# Minibinder design against dihydroneopterin aldolase

The target is dihydroneopterin aldolase from Ferruginibacter.

Target sequence: MLTIHLHNLIFHSFHGMFKEERILGNNFEVNVDVSFPAHEPITKLSQSIDYVALYAIIKEVMDEPTQLLETVVQELERRFHLFDEKIVSIAISIKKLNPPIANFQGTVGISYAKTF

Starting binder sequence: QSLADEFLEYFARRGMNPQDAFDYLRNLLGDEDVERFDFDGESDEDMEEVIREMIDILLRKRRRRQ

The predicted pose of the binder on its target:
Amino acid sequence: MLTIHLHNLIFHSFHGMFKEERILGNNFEVNVDVSFPAHEPITKLSQSIDYVALYAIIKEVMDEPTQLLETVVQELERRFHLFDEKIVSIAISIKKLNPPIANFQGTVGISYAKTF
Amino acid sequence: QSLADEFLEYFARRGMNPQDAFDYLRNLLGDEDVERFDFDGESDEDMEEVIREMIDILLRKRRRRQ
């Protein structure tokens, strides 16, 4: 089993339940693990997963303002699975780095994992 | 009512004091924009003026992305 890491991806995105949040935005950190079976030595990209394409999918989803991060991770899962059937499991986390919460220092976020 | 007034009311509805609003906005600004603001030791009126300017900068940047 091989796992591709797309980690510490920073996006200024407009996800959120409040319209003011969707106008000004927030900084988000995305971490993605995508796993696939490696039954043979890998010498060609076609035997692996194209992580440039995975990043493009992540960017497209993060550029689509969405109220709930739960919806965002489920859409990422859907698009990754459609992108390459070799994918057997995923792990995704999304953190809001600068949440507009009174007296709050830290991050809030969600994680999602699925095995196909 | 200005867009800045709408965001100030939003912050107040969320229970955010001026420092909370400043911290949220500074994390959205670029380094060059953050360094021009000095929030420490200001009166309430001066702090509100800083926050309004930060919102205005962010709104101008958002319009350029569209």

All structures and binding effects described here are computed; none are measured.

## Round 1

Do Tyr10Glu and Met16Phe make the binder bind better?

Result: No, predicted binding stays about the same, and the starting design remains the incumbent. In binder helix 1, Tyr10 rests against target Phe18 and Glu20, whereas Glu10 finds no lasting partner. Binder Arg13 also loses its salt bridge to target Glu20. In the following loop, Phe16 keeps methionine's contacts with target Pro100 and Ala102 and adds Ile101, so gains may offset losses.

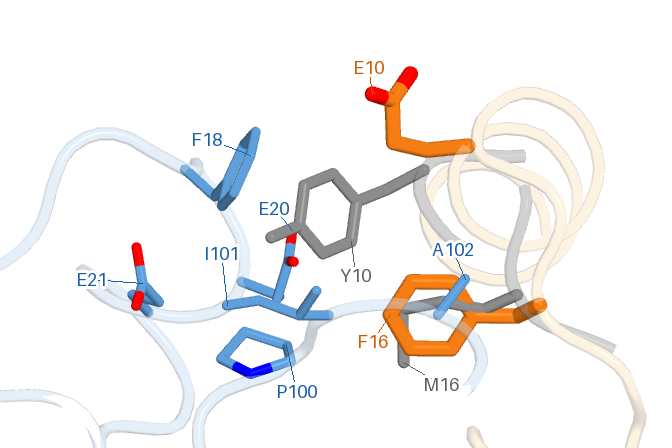
Tyr10Glu and Met16Phe with target Phe18, Glu20 and Pro100 to Ala102; old side chains are gray, new ones orange and target residues blue. In every panel, a dashed line is a polar contact in that particular model; the text goes by what most predictions agree on, which may be fewer bonds.

## Round 2

Would a variant with Phe7Tyr and Gly15Leu bind better or worse than the incumbent?

Result: Worse, by prediction. Either ring at binder position 7 lies against target Glu20, Ile23 and Leu24, and either residue at loop position 15 only grazes target Ala102. Binder Tyr24 loses contact with target Leu24. The added hydroxyl may suit this largely nonpolar patch poorly, though losing a flexible glycine could also matter.

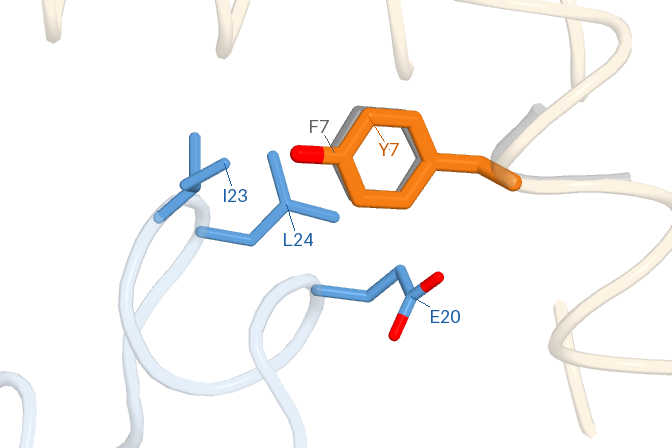
Phe7Tyr with target Glu20, Ile23 and Leu24.

## Round 3

Are Phe7Asn and Asp20Ile any cause for concern?

Result: Yes, binding is predicted to worsen. The variant cannot be placed reliably on the target, so its contacts are unknown. Small, polar asparagine probably substitutes poorly for Phe7 against target Ile23 and Leu24. In binder helix 2, an isoleucine side chain cannot reproduce Asp20's hydrogen bond to the backbone of target Asn103.

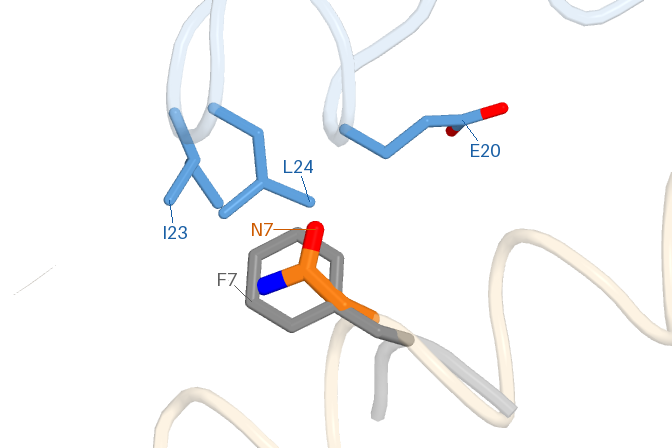
Phe7Asn with target Glu20, Ile23 and Leu24.

## Round 4

Do Tyr10Phe and Asn17Thr improve binding?

Result: No, computed binding is about level, and the incumbent stays. Binder Phe10 still meets target Phe18 and Glu20 and also reaches Pro100, suggesting that the tyrosine hydroxyl is dispensable. In the binder loop, Thr17 gives up only asparagine's glancing contact with target Asn103.

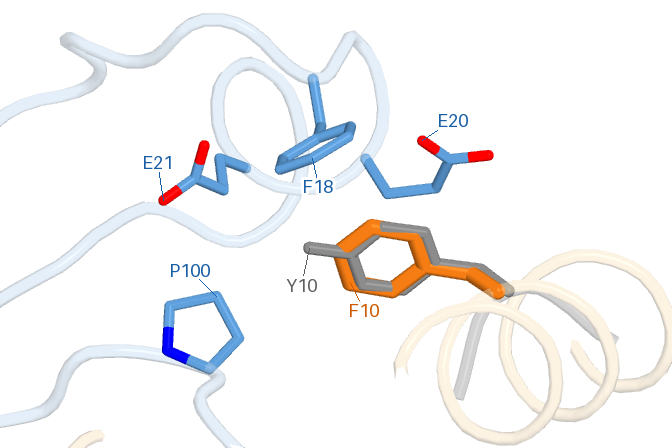
Tyr10Phe with target Phe18, Glu20, Glu21 and Pro100.

## Round 5

Would Glu6Trp with Tyr24Val strengthen or weaken binding?

Result: Predicted binding is far weaker, and no dependable bound arrangement emerges. Binder Glu6 only brushes target Lys19, but Tyr24, in helix 2, lies against target Leu24 and Pro100 and hydrogen-bonds to the Gly25 backbone. Valine has neither that reach nor a hydroxyl, making it the likelier cause, although the two replacements are not tested separately.

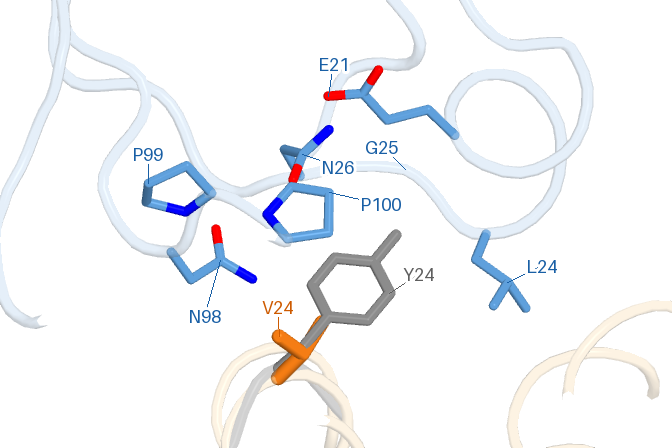
Tyr24Val, laid onto the earlier design's pose, with target Leu24, Gly25, Asn98 and Pro100.

## Round 6

Are Tyr10Trp and Asn27Ser any cause for concern?

Result: No, they are predicted to enhance binding, and both enter the new incumbent. Binder Trp10 keeps tyrosine's contacts with target Phe18 and Glu20 and extends to Glu21 and Pro100. In helix 2, Ser27 preserves the backbone hydrogen bond to target Asn27 and the contact with Asn98. The larger indole ring, bridging two target segments, plausibly explains the gain, but serine may contribute.

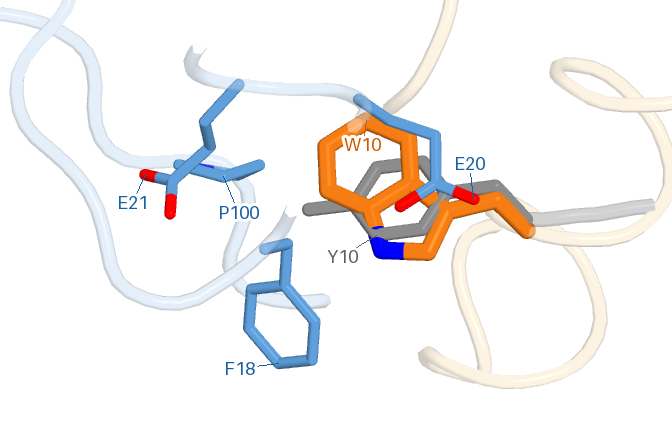
Tyr10Trp with target Phe18, Glu20, Glu21 and Pro100.

## Round 7

Do Phe7Tyr and Arg14Tyr make the binder bind better?

Result: No, modelled binding is worse. Binder Tyr7 touches the same target residues as Phe7. Further along helix 1, Tyr14 stays against target Phe18 but lacks arginine's hydrogen bond to the Pro100 backbone. That loss may matter, though Tyr7 also appears in the setback of round 2.

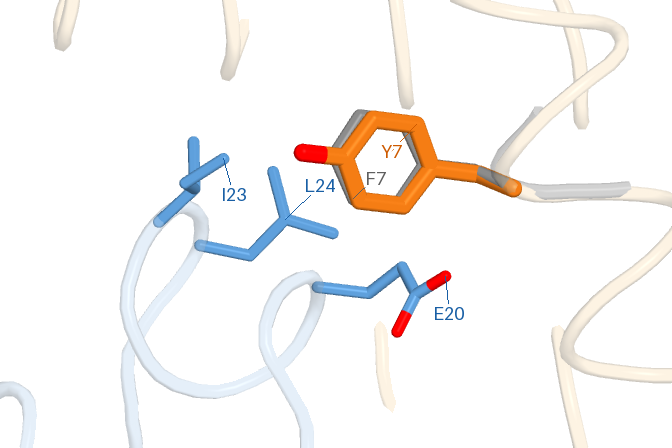
Phe7Tyr with target Glu20, Ile23 and Leu24.

## Round 8

Would a variant with Trp10Phe and Asp20Gln bind better or worse than the incumbent?

Result: It is expected to bind worse. The smaller ring at binder position 10 no longer reaches target Glu21. Binder Gln20 still touches target Ala102 and hydrogen-bonds to Asn103, but no longer to its backbone. Binder Arg62 also loses its hydrogen bond to the target Ile23 backbone. Either replacement could be responsible.

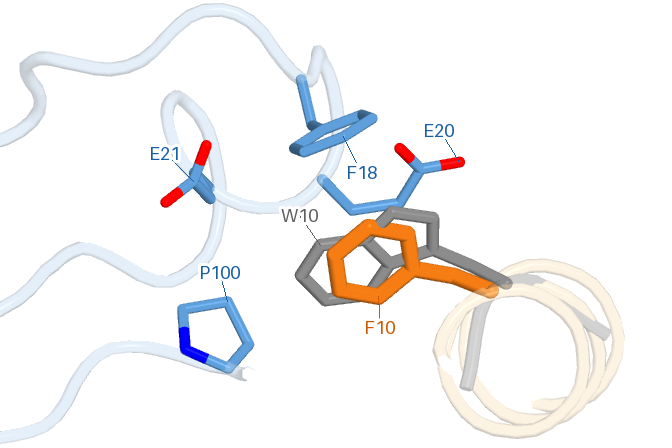
Trp10Phe with target Phe18, Glu20, Glu21 and Pro100.

## Round 9

Is there reason to worry about Trp10Arg and Met16Tyr?

Result: Yes, binding is predicted to worsen greatly. Binder Arg10 abandons all of tryptophan's partners and sits against target Lys19, where the positive charges probably repel. The salt bridge to target Glu20 passes from binder Arg13 to Arg14. Binder Tyr16 adds hydrogen bonds to the backbone of target Pro100 and Ile101, but these do not rescue the pair.

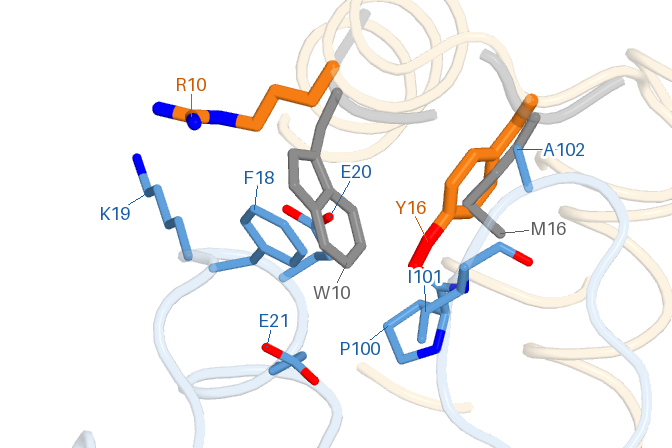
Trp10Arg and Met16Tyr with target Phe18 to Glu21 and Pro100 to Ala102.

## Round 10

Do Phe7Ile and Asp20Glu improve binding?

Result: Yes, predicted binding goes up, and both are carried forward. Binder Ile7 touches target Glu20 and Leu24, while binder Leu3 takes over the contact with target Ile23 and binder Leu25 now meets target Leu24. A smaller nonpolar side chain may let its neighbours settle closer. Binder Glu20 retains aspartate's charge, its contact with target Ala102 and its hydrogen bond to the Asn103 backbone. Neither replacement can claim the gain alone.

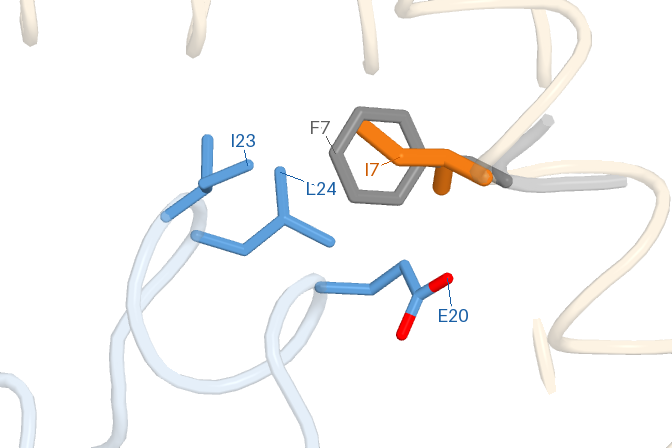
Phe7Ile with target Glu20, Ile23 and Leu24.

## Round 11

Would Met16Trp with Ser27Lys strengthen or weaken binding?

Result: Computed binding weakens. Binder Trp16 adds a contact with target Ile101. Binder Lys27 trades serine's hydrogen bonds with target Asn27 and Asn98 for one to the Phe104 backbone. Binder Glu20 and Tyr24 also lose their hydrogen bonds to the target backbone, suggesting that the added bulk disturbs the seating of helix 2.

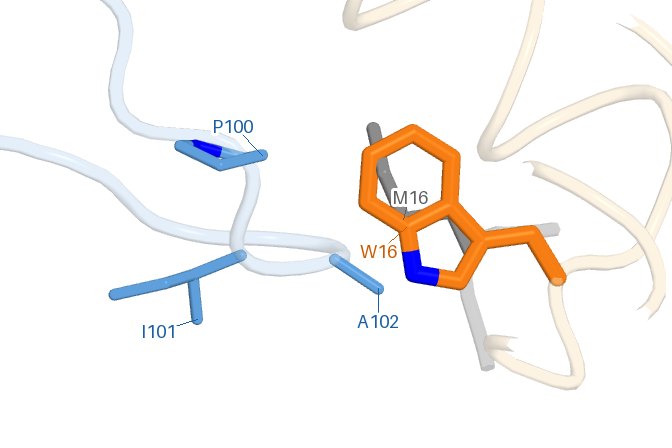
Met16Trp with target Pro100, Ile101 and Ala102.

## Round 12

Is there reason to worry about Gln19Arg and Arg62Phe?

Result: No, binding is predicted to improve, and this variant becomes the incumbent. Binder position 19 has no stable target contact before or after. In helix 3, Arg62 lies against target Phe14, whereas Phe62 meets target Ile23, and binder Arg65 gains a hydrogen bond to that residue's backbone. Nonpolar packing beside a hydrogen bond could explain the gain, though an indirect effect of Arg19 remains possible.

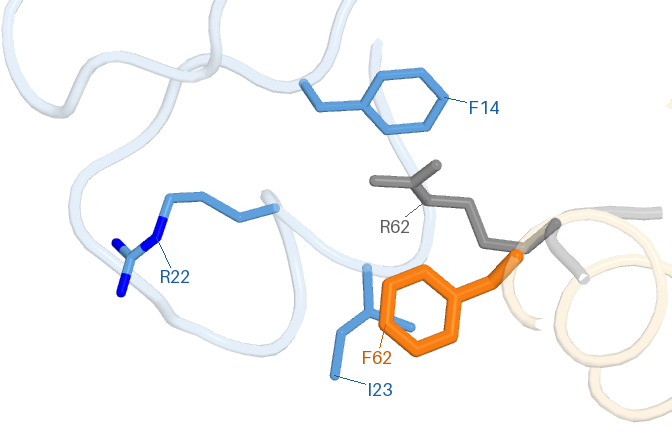
Arg62Phe with target Phe14, Arg22 and Ile23.

## Round 13

Do Leu28Ile and Val34Leu make the binder bind better?

Result: No, it is predicted to bind worse. In binder helix 2, Leu28 fits against target Leu24, Gly25 and Asn26, while Ile28 touches His12 instead. Isoleucine branches closer to the backbone and may fit this surface less well. Binder loop position 34 has no steady target partner in either design.

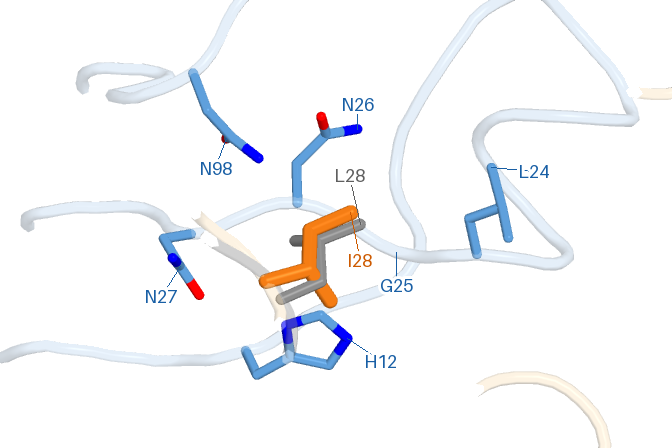
Leu28Ile with target His12, Leu24, Gly25 and Asn26.

## Round 14

Would a variant with Asp33Glu and Glu53Gln bind better or worse than the incumbent?

Result: Far worse, by prediction. Neither binder position, 33 in a loop or 53 in helix 3, contacts the target steadily before or after. Yet binder Tyr24 and Leu25 leave target Leu24, and binder Phe62 shifts from target Ile23 to Phe14. The contacts do not explain how these mild replacements have such an effect.

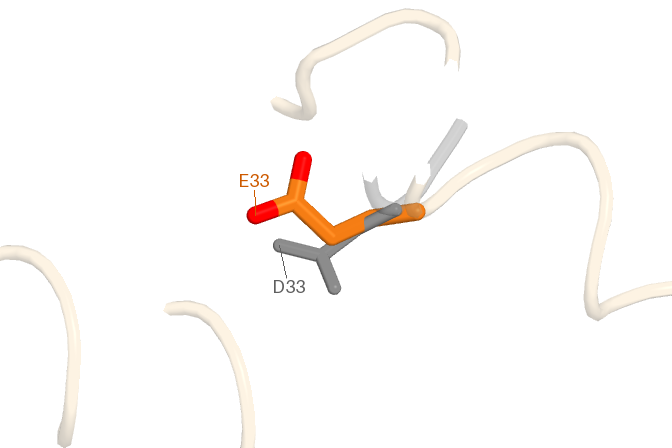
Asp33Glu, with no target residue close enough to be drawn.

## Round 15

Are Asp23Asn and Leu28Ile any cause for concern?

Result: Yes, binding is expected to worsen. Binder position 23, in helix 2, makes no lasting target contact with either side chain. Binder Ile28 again exchanges target Leu24, Gly25 and Asn26 for His12. The same shift alongside a different second replacement strengthens the case against isoleucine here.

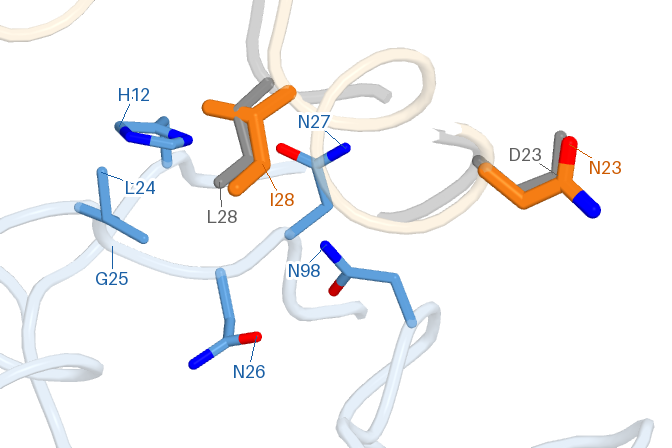
Leu28Ile and Asp23Asn with target His12, Leu24 to Asn27, and Asn98.

## Round 16

Do Glu9Asp and Leu28Ile improve binding?

Result: No, modelled binding is far worse. Binder Ile28 meets target His12 and this time keeps Leu24 and Asn26, but still misses Gly25. Binder Arg65 loses its hydrogen bond to the target Ile23 backbone. Neither Glu9 nor Asp9, in binder helix 1, has a steady target partner, so the size of the drop is not fully explained.

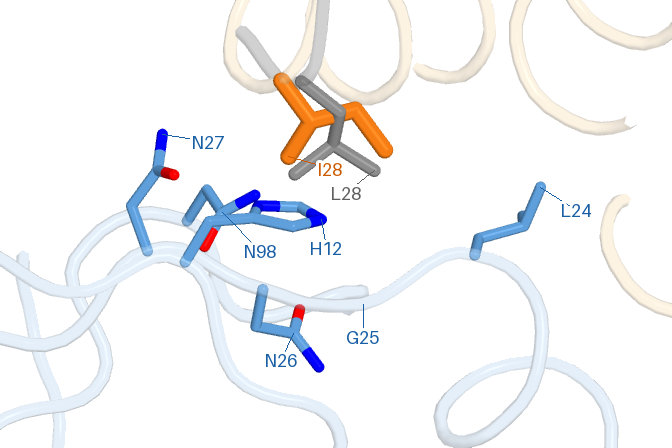
Leu28Ile with target His12, Leu24, Gly25 and Asn26.

## What this target wants from a binder

The best design comes from round 12 and is predicted to bind far better than the start, with a confidently modelled interface. It carries Phe7Ile, Tyr10Trp, Gln19Arg, Asp20Glu, Asn27Ser and Arg62Phe.

Final binder sequence: QSLADEILEWFARRGMNPREAFDYLRSLLGDEDVERFDFDGESDEDMEEVIREMIDILLRKFRRRQ

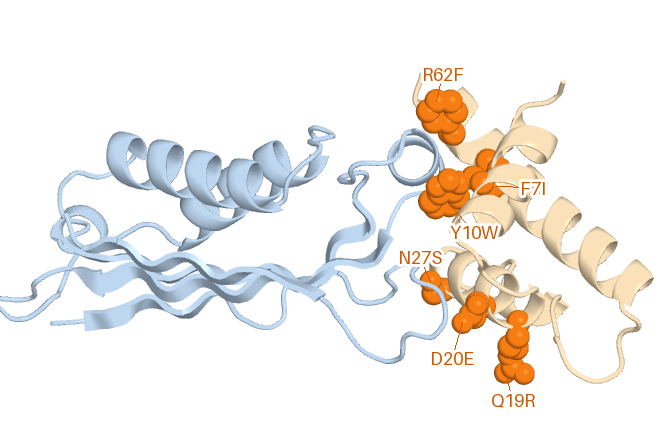
The final complex, with the target pale blue, the binder pale orange and side chains that differ from the start as orange spheres.

Because replacements come in pairs, preferences at single positions are inferences. In binder helix 1, the predictions favor a broad aromatic, Trp10, spanning target Phe18 and Pro100, and a compact nonpolar Ile7 against target Leu24. They also favor keeping binder Arg13 paired with target Glu20, and binder Arg14 hydrogen-bonded to the target Pro100 backbone. In the binder loop, Met16 appears sufficient to cover target Pro100 and Ala102.

In binder helix 2, they favor acidic Glu20 and aromatic Tyr24 hydrogen-bonding to the target backbone, small polar Ser27 beside target Asn98, and Leu28 against target Leu24 to Asn26. In helix 3, they favor nonpolar Phe62 and hydrogen-bonding Arg65, both engaging target Ile23.

The predictions disfavor binders with polar residues at 7, arginine at 10, isoleucine or glutamine at 20, valine at 24, added bulk at both 16 and 27, or isoleucine at 28. Even conservative changes away from the interface, such as Asp33Glu with Glu53Gln, can carry a large predicted cost.